# Shaping a nanobody against an FKBP-type domain

The starting design is a 120-residue nanobody that sits against the FKBP-type domain of C27F1.06c, a probable peptidyl-prolyl cis-trans isomerase from Schizosaccharomyces pombe. All structures and changes in binding here are computed, not measured.

Target: KKRVSMRYIGRLTNGKVFDKNITGKPFTFNLGLEEVIKGWDVGIVGMQVGGERTIHIPAAMAYGSKRLPGIPANSDLVFDVKLLAVN

Starting design: EVQLLESGGGEVQPGGSLRLSCAASGFTLSDHYVSWYRQAPGKQREWVSEIDQDGDTEYAESVKGRFTISRDNAKNTLYLQMSSLRAEDTAVYYCAKASGFALVTPEIHWGQGTLVTVKP

The two are predicted to dock like this:
């Protein structure tokens, strides 16, 4: 169990950005405790502080059939992520 | 604190026009995907339109060609220009912002809503 702080840009597969955290308060959560979508808990394992990764998350590991503002139902998601800190 | 304040609703005849405003505070509107939703009495809240960080817009099929979403970044205000209004457009209109899309349950911030009534 590790508490991590991240930056991210989230995109649909057509390239449209649905959310980002690139300034202000970093996104902080406890890795591996299902606080984030499964694609994040799986996809950021093994990152080093200062490291960047692009993770491709099928809808089943994201929001599945739910429609959210900016995310159609059954959307695969692409995140560019940067690990800022492990505490 | 994130706040969204809608205004501009009212009564209008069929075929008429209204412009709704959504004043945002606590965040920079152009950094987020921001949307209009509406809820008619007895019905589920439905998506109407949204604008992304690049200014690209999308619309529900039922409003295409009649509604235009826009924003004024200097005023941190979202707009919905409605024209050719029909009785079926009668609803409370909400602006919405979502964030934390890594979270299992993203945060969705709603305004209080503004009522649009299109008289029969």
């Amino acid at each position: 169990k590790k508490r991590v702080s991240m930056r991210y840009i989230g995109r649909l597969t057509n390239g449209k950005v649905f959310d980002k955290n690139i300034t202000g308060k970093p996104f902080t959560f406890n890795l591996g405790l299902e606080e984030v979508i499964k694609g994040w808990d799986v996809g950021i394992v093994g990152m080093q502080v200062g490291g960047e990764r692009t993770i491709h998350i099928p809808a089943a590991m994201a929001y599945g059939s739910k429609r959210l503002p900016g995310i159609p139902a059954n959307s695969d998601l692409v995140f560019d992520v940067k690990l800022l800190a492990v505490n | 604190e994130v706040q969204l304040l809608e205004s501009g609703g009212g009564e209008v005849q069929p075929g008429g026009s209204l412009r709704l405003s959504c004043a945002a505070s606590g965040f920079t509107l152009s950094d987020h995907y921001v949307s209009w939703y509406r809820q008619a009495p007895g019905k589920q809240r439905e998506w109407v339109s949204e604008i992304d960080q690049d200014g690209d817009t999308e619309y529900a099929e039922s409003v295409k060609g009649r509604f235009t979403i826009s924003r004024d970044n200097a005023k941190n205000t979202l707009y919905l220009q409605m024209s050719s209004l029909r009785a079926e457009d009668t609803a409370v209109y909400y602006c919405a912002k979502a964030s934390g899309f890594a979270l299992v349950t993203p945060e969705i911030h709603w305004g209080q809503g503004t009522l649009v009534t299109v008289k029969p």

Residues are numbered sequentially along each chain. The binder's third complementarity-determining region (CDR3) lays Phe101, Ala102 and Leu103 among the target's aromatic Phe18, Phe27, Trp40 and Tyr63. Its backbone hydrogen-bonds to target Asp19, Glu35, Ile37 and Tyr63. In CDR2, Asp52 and Asp56 pair with target Lys16, while framework residues Tyr37 and Trp47 rest on target Pro69 and Arg67, respectively.

Each variant is compared with the parent, the best design so far.

## 1. Glutamate 58 to aspartate

Glu58, in CDR2, has no lasting contact with the target. The aspartate variant is predicted to bring no gain and no loss. The shorter acid forms a salt bridge with target Arg67, perhaps too exposed to water to add much. The parent stays.

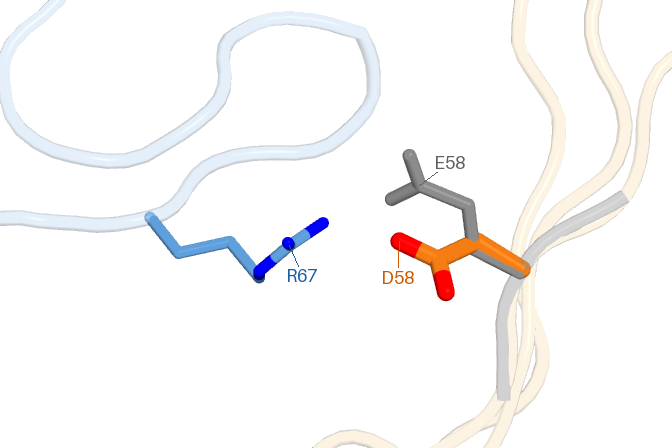
Glutamate 58 (gray, old binder overlaid on the new pose) to aspartate (orange), with target Arg67 (blue). In every panel, a dashed line is a polar contact in that particular model; the discussion ignores those that don't recur across predictions.

## 2. Glutamate 107 to lysine

This swap reverses a CDR3 charge that has no steady partner. The mutation spares predicted affinity and is not kept. Binder Tyr33 picks up target Val17, but Lys107 finds no partner either, which probably explains the indifference.

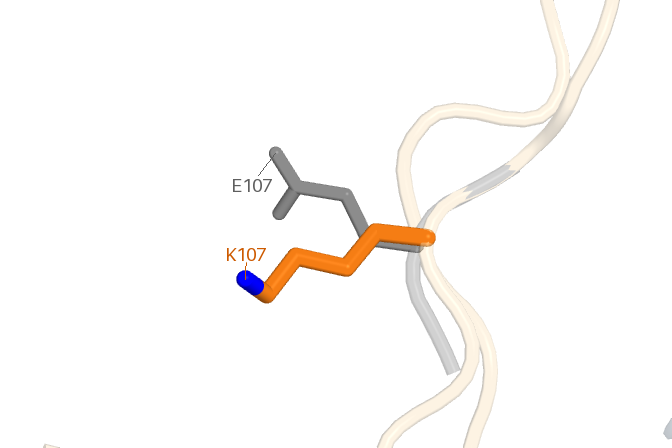
Glutamate 107 to lysine, with no target residue near enough to draw.

## 3. Leucine 103 to serine

Leu103 leans on target Phe27, and its backbone bonds to target Tyr63. It becomes serine, and the computed outcome for binding is no change. Ser103 loses the packing but retains the bond, suggesting that the backbone matters more here. Leucine stays.

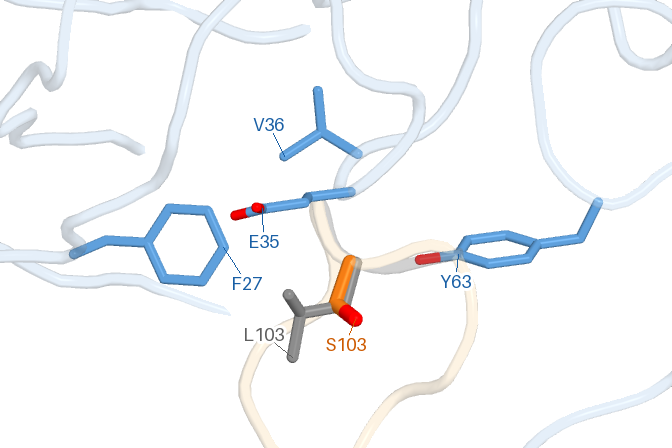
Leucine 103 to serine, with target Phe27 and Tyr63.

## 4. Tyrosine 33 to phenylalanine

Tyr33, in CDR1, lies against target Phe18 and Gly70. It is the removal of its hydroxyl that is being evaluated, and the result is a tighter predicted binder than the parent. Phe33 adds target Lys16 and Val17 to those contacts, and binder Asp52 also settles against Lys16. The plain ring probably seats more snugly. This becomes the parent.

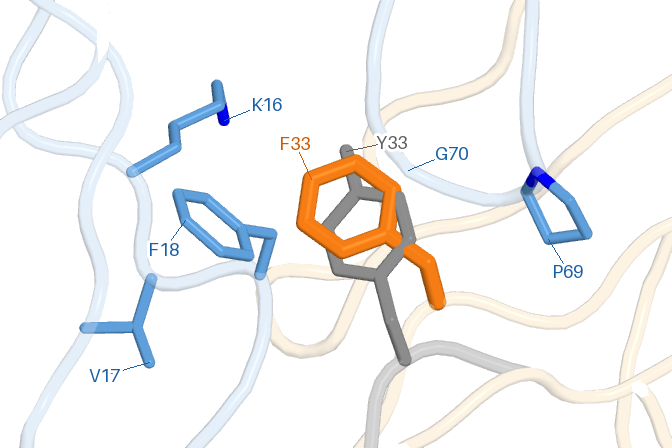
Tyrosine 33 to phenylalanine, with target Lys16, Val17, Phe18 and Gly70.

## 5. Alanine 96 to valine

Ala96, at the base of CDR3, only grazes target Pro69. Valine makes for an essentially unchanged binder in the prediction. Val96 holds no steady contact. Elsewhere, new contacts with target Lys20 may offset lost salt bridges to target Lys16 and Arg67. The swap is not kept.

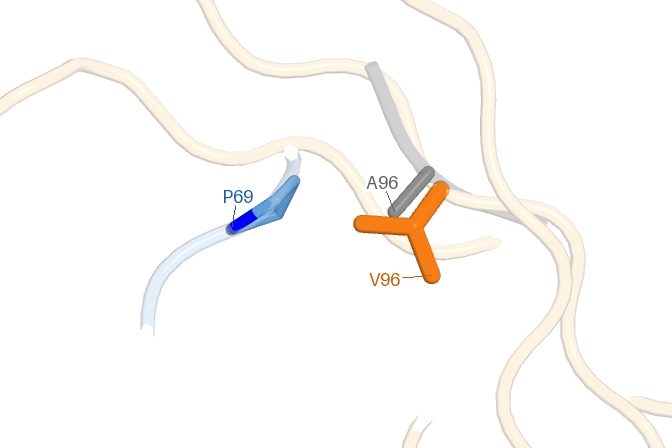
Alanine 96 to valine, with target Pro69.

## 6. Alanine 98 to valine, leucine 103 to serine, valine 104 to proline

In CDR3, Ala98 touches target Pro69, and Leu103 meets target Phe27 and Tyr63. Val104 rests on target Val36 and pairs backbones with target Glu35. This variant is one to drop, predicted to bind far worse. No reliable pose emerges, so contacts cannot assign blame, though Ser103 alone was tolerated.

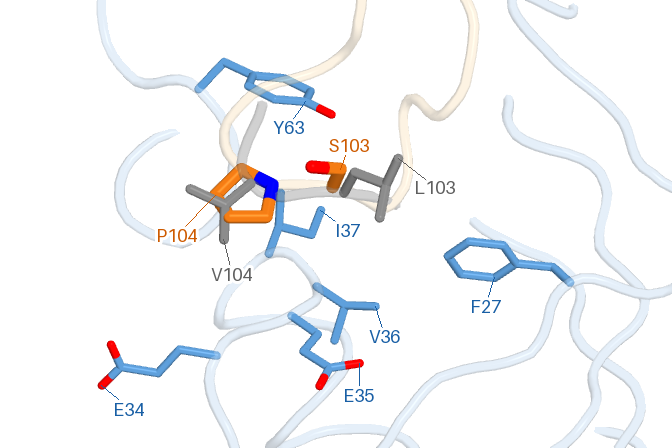
Valine 104 to proline and leucine 103 to serine, with target Phe27, Glu35, Val36 and Tyr63.

## 7. Phenylalanine 33 to leucine

Phe33 spans target Lys16, Val17, Phe18 and Gly70. The leucine mutation compromises predicted affinity. Leu33 reaches only Gly70, and three CDR2 salt bridges disappear. A broad, flat ring seems to suit this patch, and phenylalanine stays.

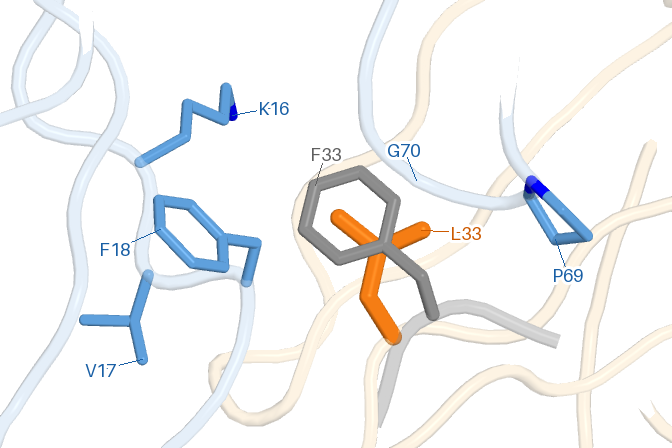
Phenylalanine 33 to leucine, with target Lys16, Val17, Phe18 and Gly70.

## 8. Phenylalanine 101 to leucine

Phe101 nestles among target Phe18, Asp19, Tyr63, Leu68 and Ile71. It becomes leucine, and the predicted outcome is a large improvement. Leu101 gives up Tyr63, which now bonds to the backbone of binder Ala102. Ala102 also reaches target Phe79, and binder Val104 packs against target Glu35, although binder Pro106 leaves Leu68. The smaller side chain may let the whole loop seat better. This is the new parent.

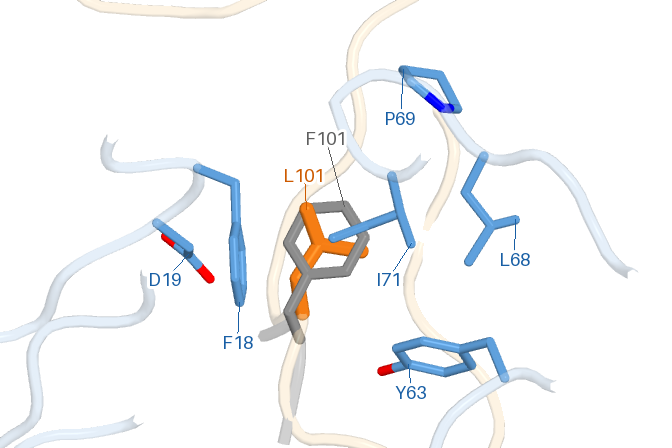
Phenylalanine 101 to leucine, with target Phe18, Asp19, Tyr63, Leu68 and Ile71.

## 9. Serine 35 to isoleucine, glycine 100 to tryptophan, proline 106 to tryptophan

Ser35, in CDR1, brushes target Pro69. In CDR3, the Gly100 backbone bonds to target Asp19, and Pro106 lies on target Tyr63. Enlarging all three gives a far looser predicted binder than the parent, with no dependable pose. Crowding is plausible, but no single swap can be blamed. All are discarded.

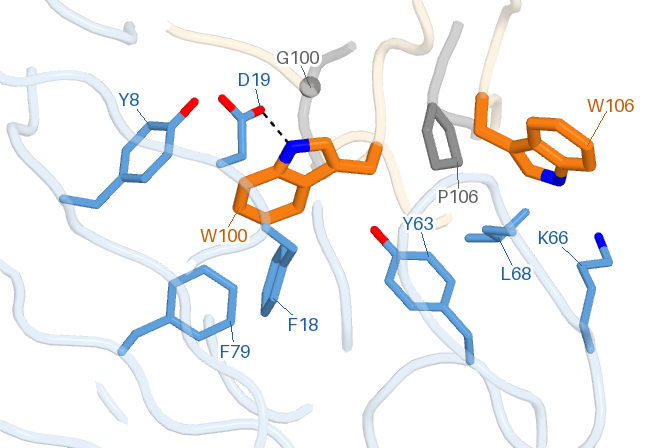
Glycine 100 and proline 106 each to tryptophan, with target Asp19, Tyr63 and Leu68.

## 10. Glycine 100 to valine

Gly100 offers only its backbone bond to target Asp19. Valine makes for a worse predicted binder and is set aside. The bond survives, Val100 gains target Phe27, and binder Pro106 regains target Leu68, so the contacts do not explain the decline.

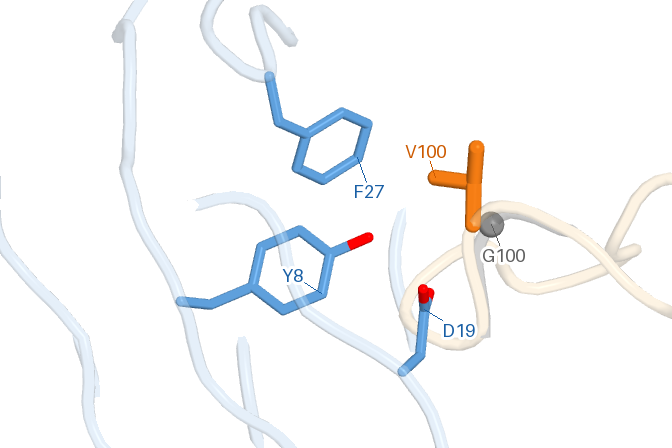
Glycine 100 to valine, with target Tyr8, Asp19 and Phe27.

## 11. Glutamate 58 to leucine

In this parent, Glu58 makes glancing contact with target Arg67. The leucine variant is dropped, as it is expected to bind worse. Leu58 finds no steady partner. Since aspartate was tolerated, a negative charge near that arginine probably helps.

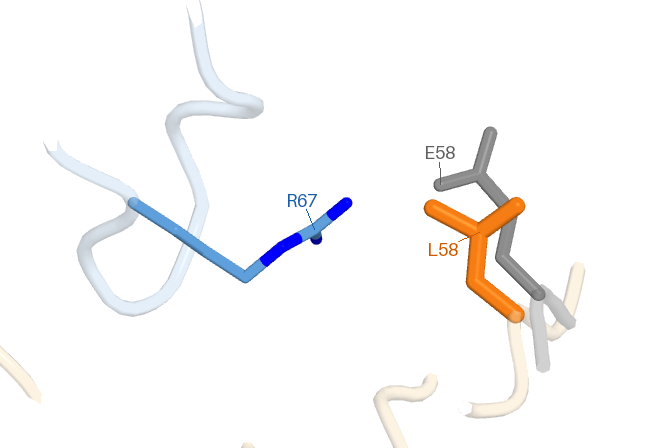
Glutamate 58 to leucine, with target Arg67.

## 12. Leucine 103 to serine, valine 104 to proline, glutamate 107 to lysine

Leu103 contacts target Phe27 and Tyr63, Val104 engages target Glu35 and Val36, and Glu107 is free. Together the mutations severely compromise predicted affinity, so the parent stays.

Pro104 still packs, but it has no amide hydrogen, and the backbone bond to Glu35 is gone. Ser103 loses Phe27, and binder Ala102 loses its bond to Tyr63. The other two swaps were each neutral in the starting design, making proline the likeliest cause, though it is not tested alone.

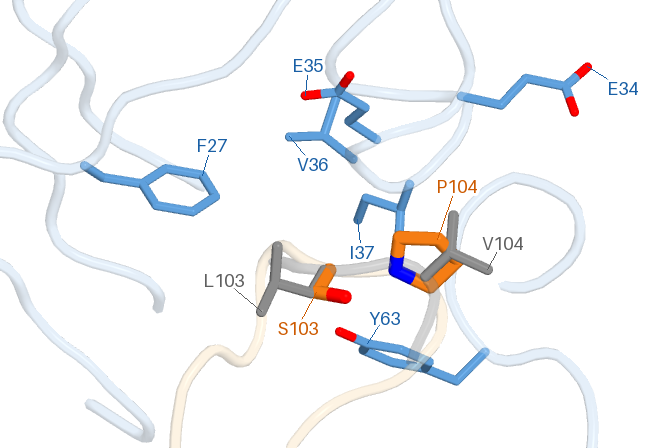
Valine 104 to proline and leucine 103 to serine, with target Phe27, Glu35, Val36 and Tyr63.

## 13. Leucine 103 to isoleucine, valine 104 to glutamate, proline 106 to tyrosine

These CDR3 residues cover target Phe27, Glu35, Val36 and Tyr63. All three are changed, and the outcome for predicted binding is a steep decline. An acid beside target Glu34 and Glu35 could be repelled, but no trustworthy pose is available to check. None is kept.

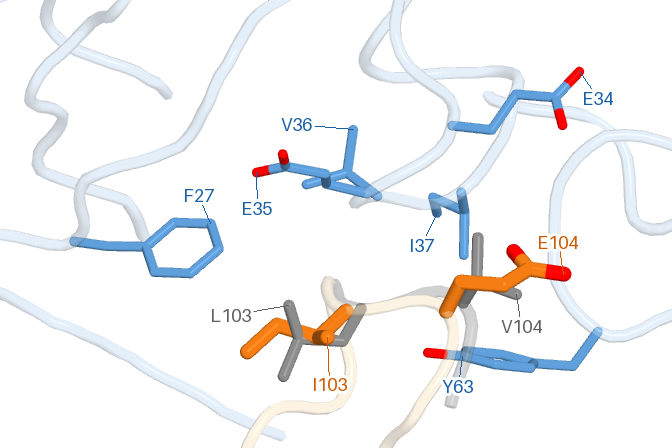
Leucine 103 to isoleucine and valine 104 to glutamate, with target Phe27, Glu34, Glu35 and Val36.

## 14. Glutamine 53 to proline, alanine 98 to valine, serine 99 to glutamate

Gln53, in CDR2, hydrogen-bonds to the backbone of target Val17. In CDR3, Ala98 touches target Pro69 and Ser99 skims target Asp19. Evaluated together, the swaps give a much looser modelled binder, which is rejected. Its placement is uncertain, so a lost hydrogen bond or repulsion from Asp19 remains conjecture.

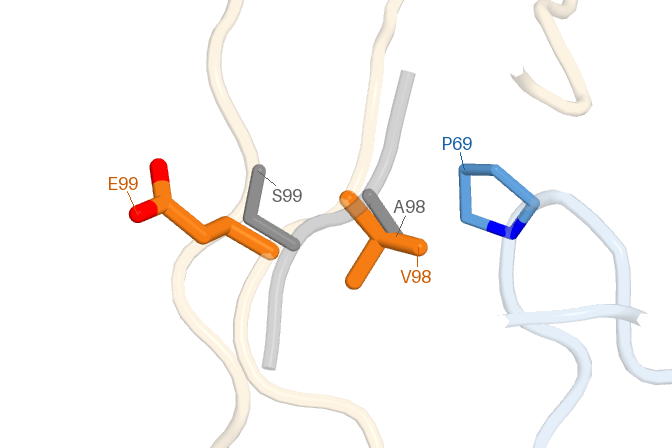
Alanine 98 to valine and serine 99 to glutamate, with target Pro69.

## 15. Serine 99 to arginine, leucine 101 to glycine, leucine 103 to isoleucine

Ser99 lies beside target Asp19, Leu101 fits among target Phe18, Asp19, Leu68 and Ile71, and Leu103 meets target Phe27 and Tyr63. These swaps make for a far worse predicted binder, and the parent stays. Glycine could leave a hydrophobic hollow empty, but without a credible pose the cause is unresolved.

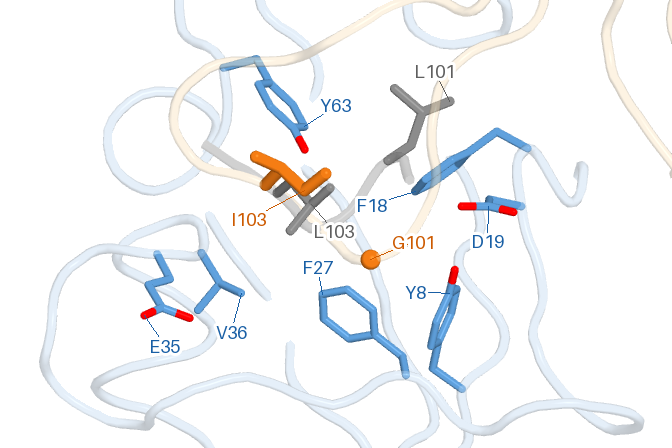
Leucine 103 to isoleucine and leucine 101 to glycine, with target Phe18, Asp19, Phe27 and Tyr63.

## 16. Glutamate 50 to methionine, serine 99 to aspartate, proline 106 to isoleucine

Glu50, in CDR2, bonds to the backbone of target Gly70, Ser99 grazes target Asp19, and Pro106 rests on target Tyr63. The variant is dropped, being predicted to bind far worse. No pose is convincing. Losing the Glu50 carboxylate and placing an acid near Asp19 are both possible costs.

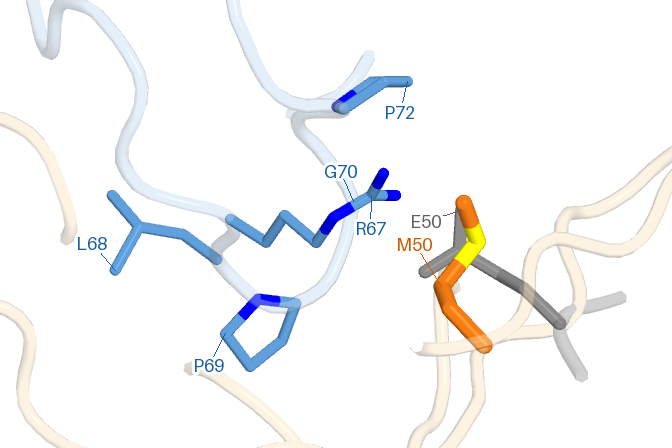
Glutamate 50 to methionine, with target Arg67, Pro69 and Gly70.

## 17. Serine 99 to lysine, glycine 100 to valine, threonine 105 to asparagine

Ser99 brushes target Asp19, the Gly100 backbone bonds to it, and Thr105, also in CDR3, has no steady partner. The mutations greatly boost predicted affinity, and all three pass into the new parent.

Lys99 only skims Asp19, Val100 trades the bond for packing on target Phe27, and Asn105 remains free. Binder Pro106 regains target Leu68, while binder Asp56 and Ala98 lose packing on target Lys16 and Pro69. Lysine may complement the acid's charge, but the contacts do not explain so large a gain. Valine alone hurt, so its effect may depend on its neighbours, and the credit belongs to the set.

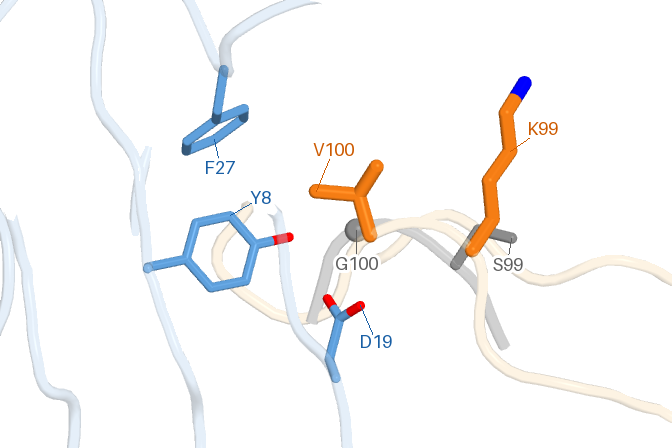
Glycine 100 to valine and serine 99 to lysine, with target Tyr8, Asp19 and Phe27.

## 18. Leucine 101 to tyrosine

Leu101 now touches target Phe18, Asp19 and Ile71. It becomes tyrosine, and the predicted outcome is a large decline. Tyr101 adds contacts with target Tyr63, Leu68 and Pro69. However, binder Ala102 loses its bond to Tyr63, binder Val104 its packing on target Glu35, and binder Tyr37 its bond to target Arg67. Like phenylalanine, this ring seems to gain contacts at its neighbours' expense. Leucine stays.

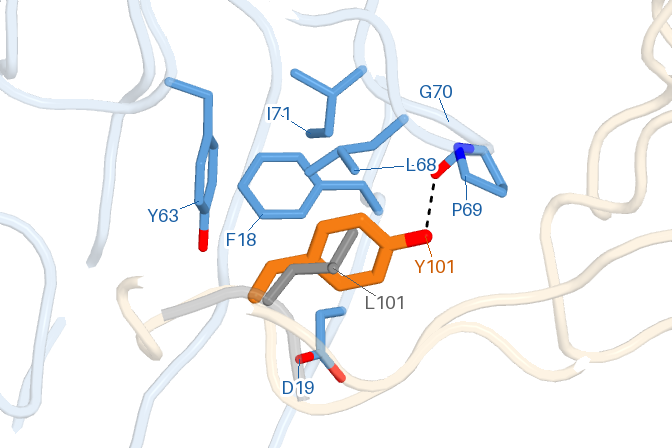
Leucine 101 to tyrosine, with target Phe18, Asp19, Tyr63, Leu68 and Pro69.

## What this target wants from a binder

The best design is variant 17, predicted to bind far better than the start. It carries Phe33, Lys99, Val100, Leu101 and Asn105.

Final design: EVQLLESGGGEVQPGGSLRLSCAASGFTLSDHFVSWYRQAPGKQREWVSEIDQDGDTEYAESVKGRFTISRDNAKNTLYLQMSSLRAEDTAVYYCAKAKVLALVNPEIHWGQGTLVTVKP

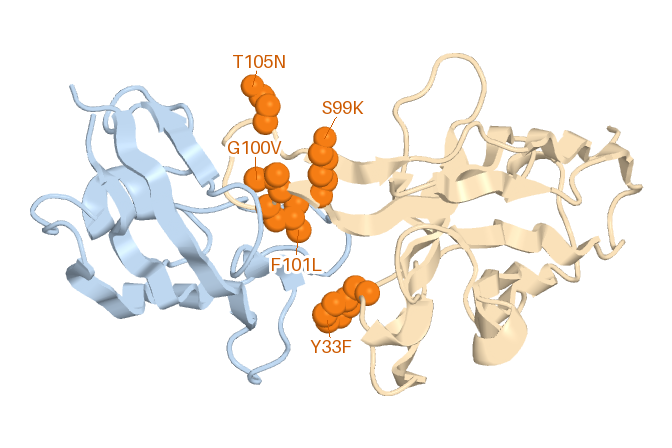
The final complex, with the target pale blue, the binder pale orange and side chains that differ from the start as orange spheres.

The predictions favor a CDR3 whose residues 101 to 104 make backbone bonds to target Asp19, Glu35, Ile37 and Tyr63. Binder position 101 does best with leucine, beside a small Ala102 among the target's aromatic rings. Val104 and Pro106 add packing, while position 103 tolerates serine in the starting design. Lys99, Val100 and Asn105 are favored as a group.

Outside that loop, the predictions favor phenylalanine at binder position 33 and an acid at 58. In the final model, binder acids at 52, 54 and 56 surround target Lys16, and those at 50 and 58 meet target Arg67.

They disfavor aromatic rings at 101, leucine at 33 or 58, valine at 100 on its own, and probably proline at 104. Extra contacts at one position are a poor guide, so each swap is best judged by how the whole loop sits afterward.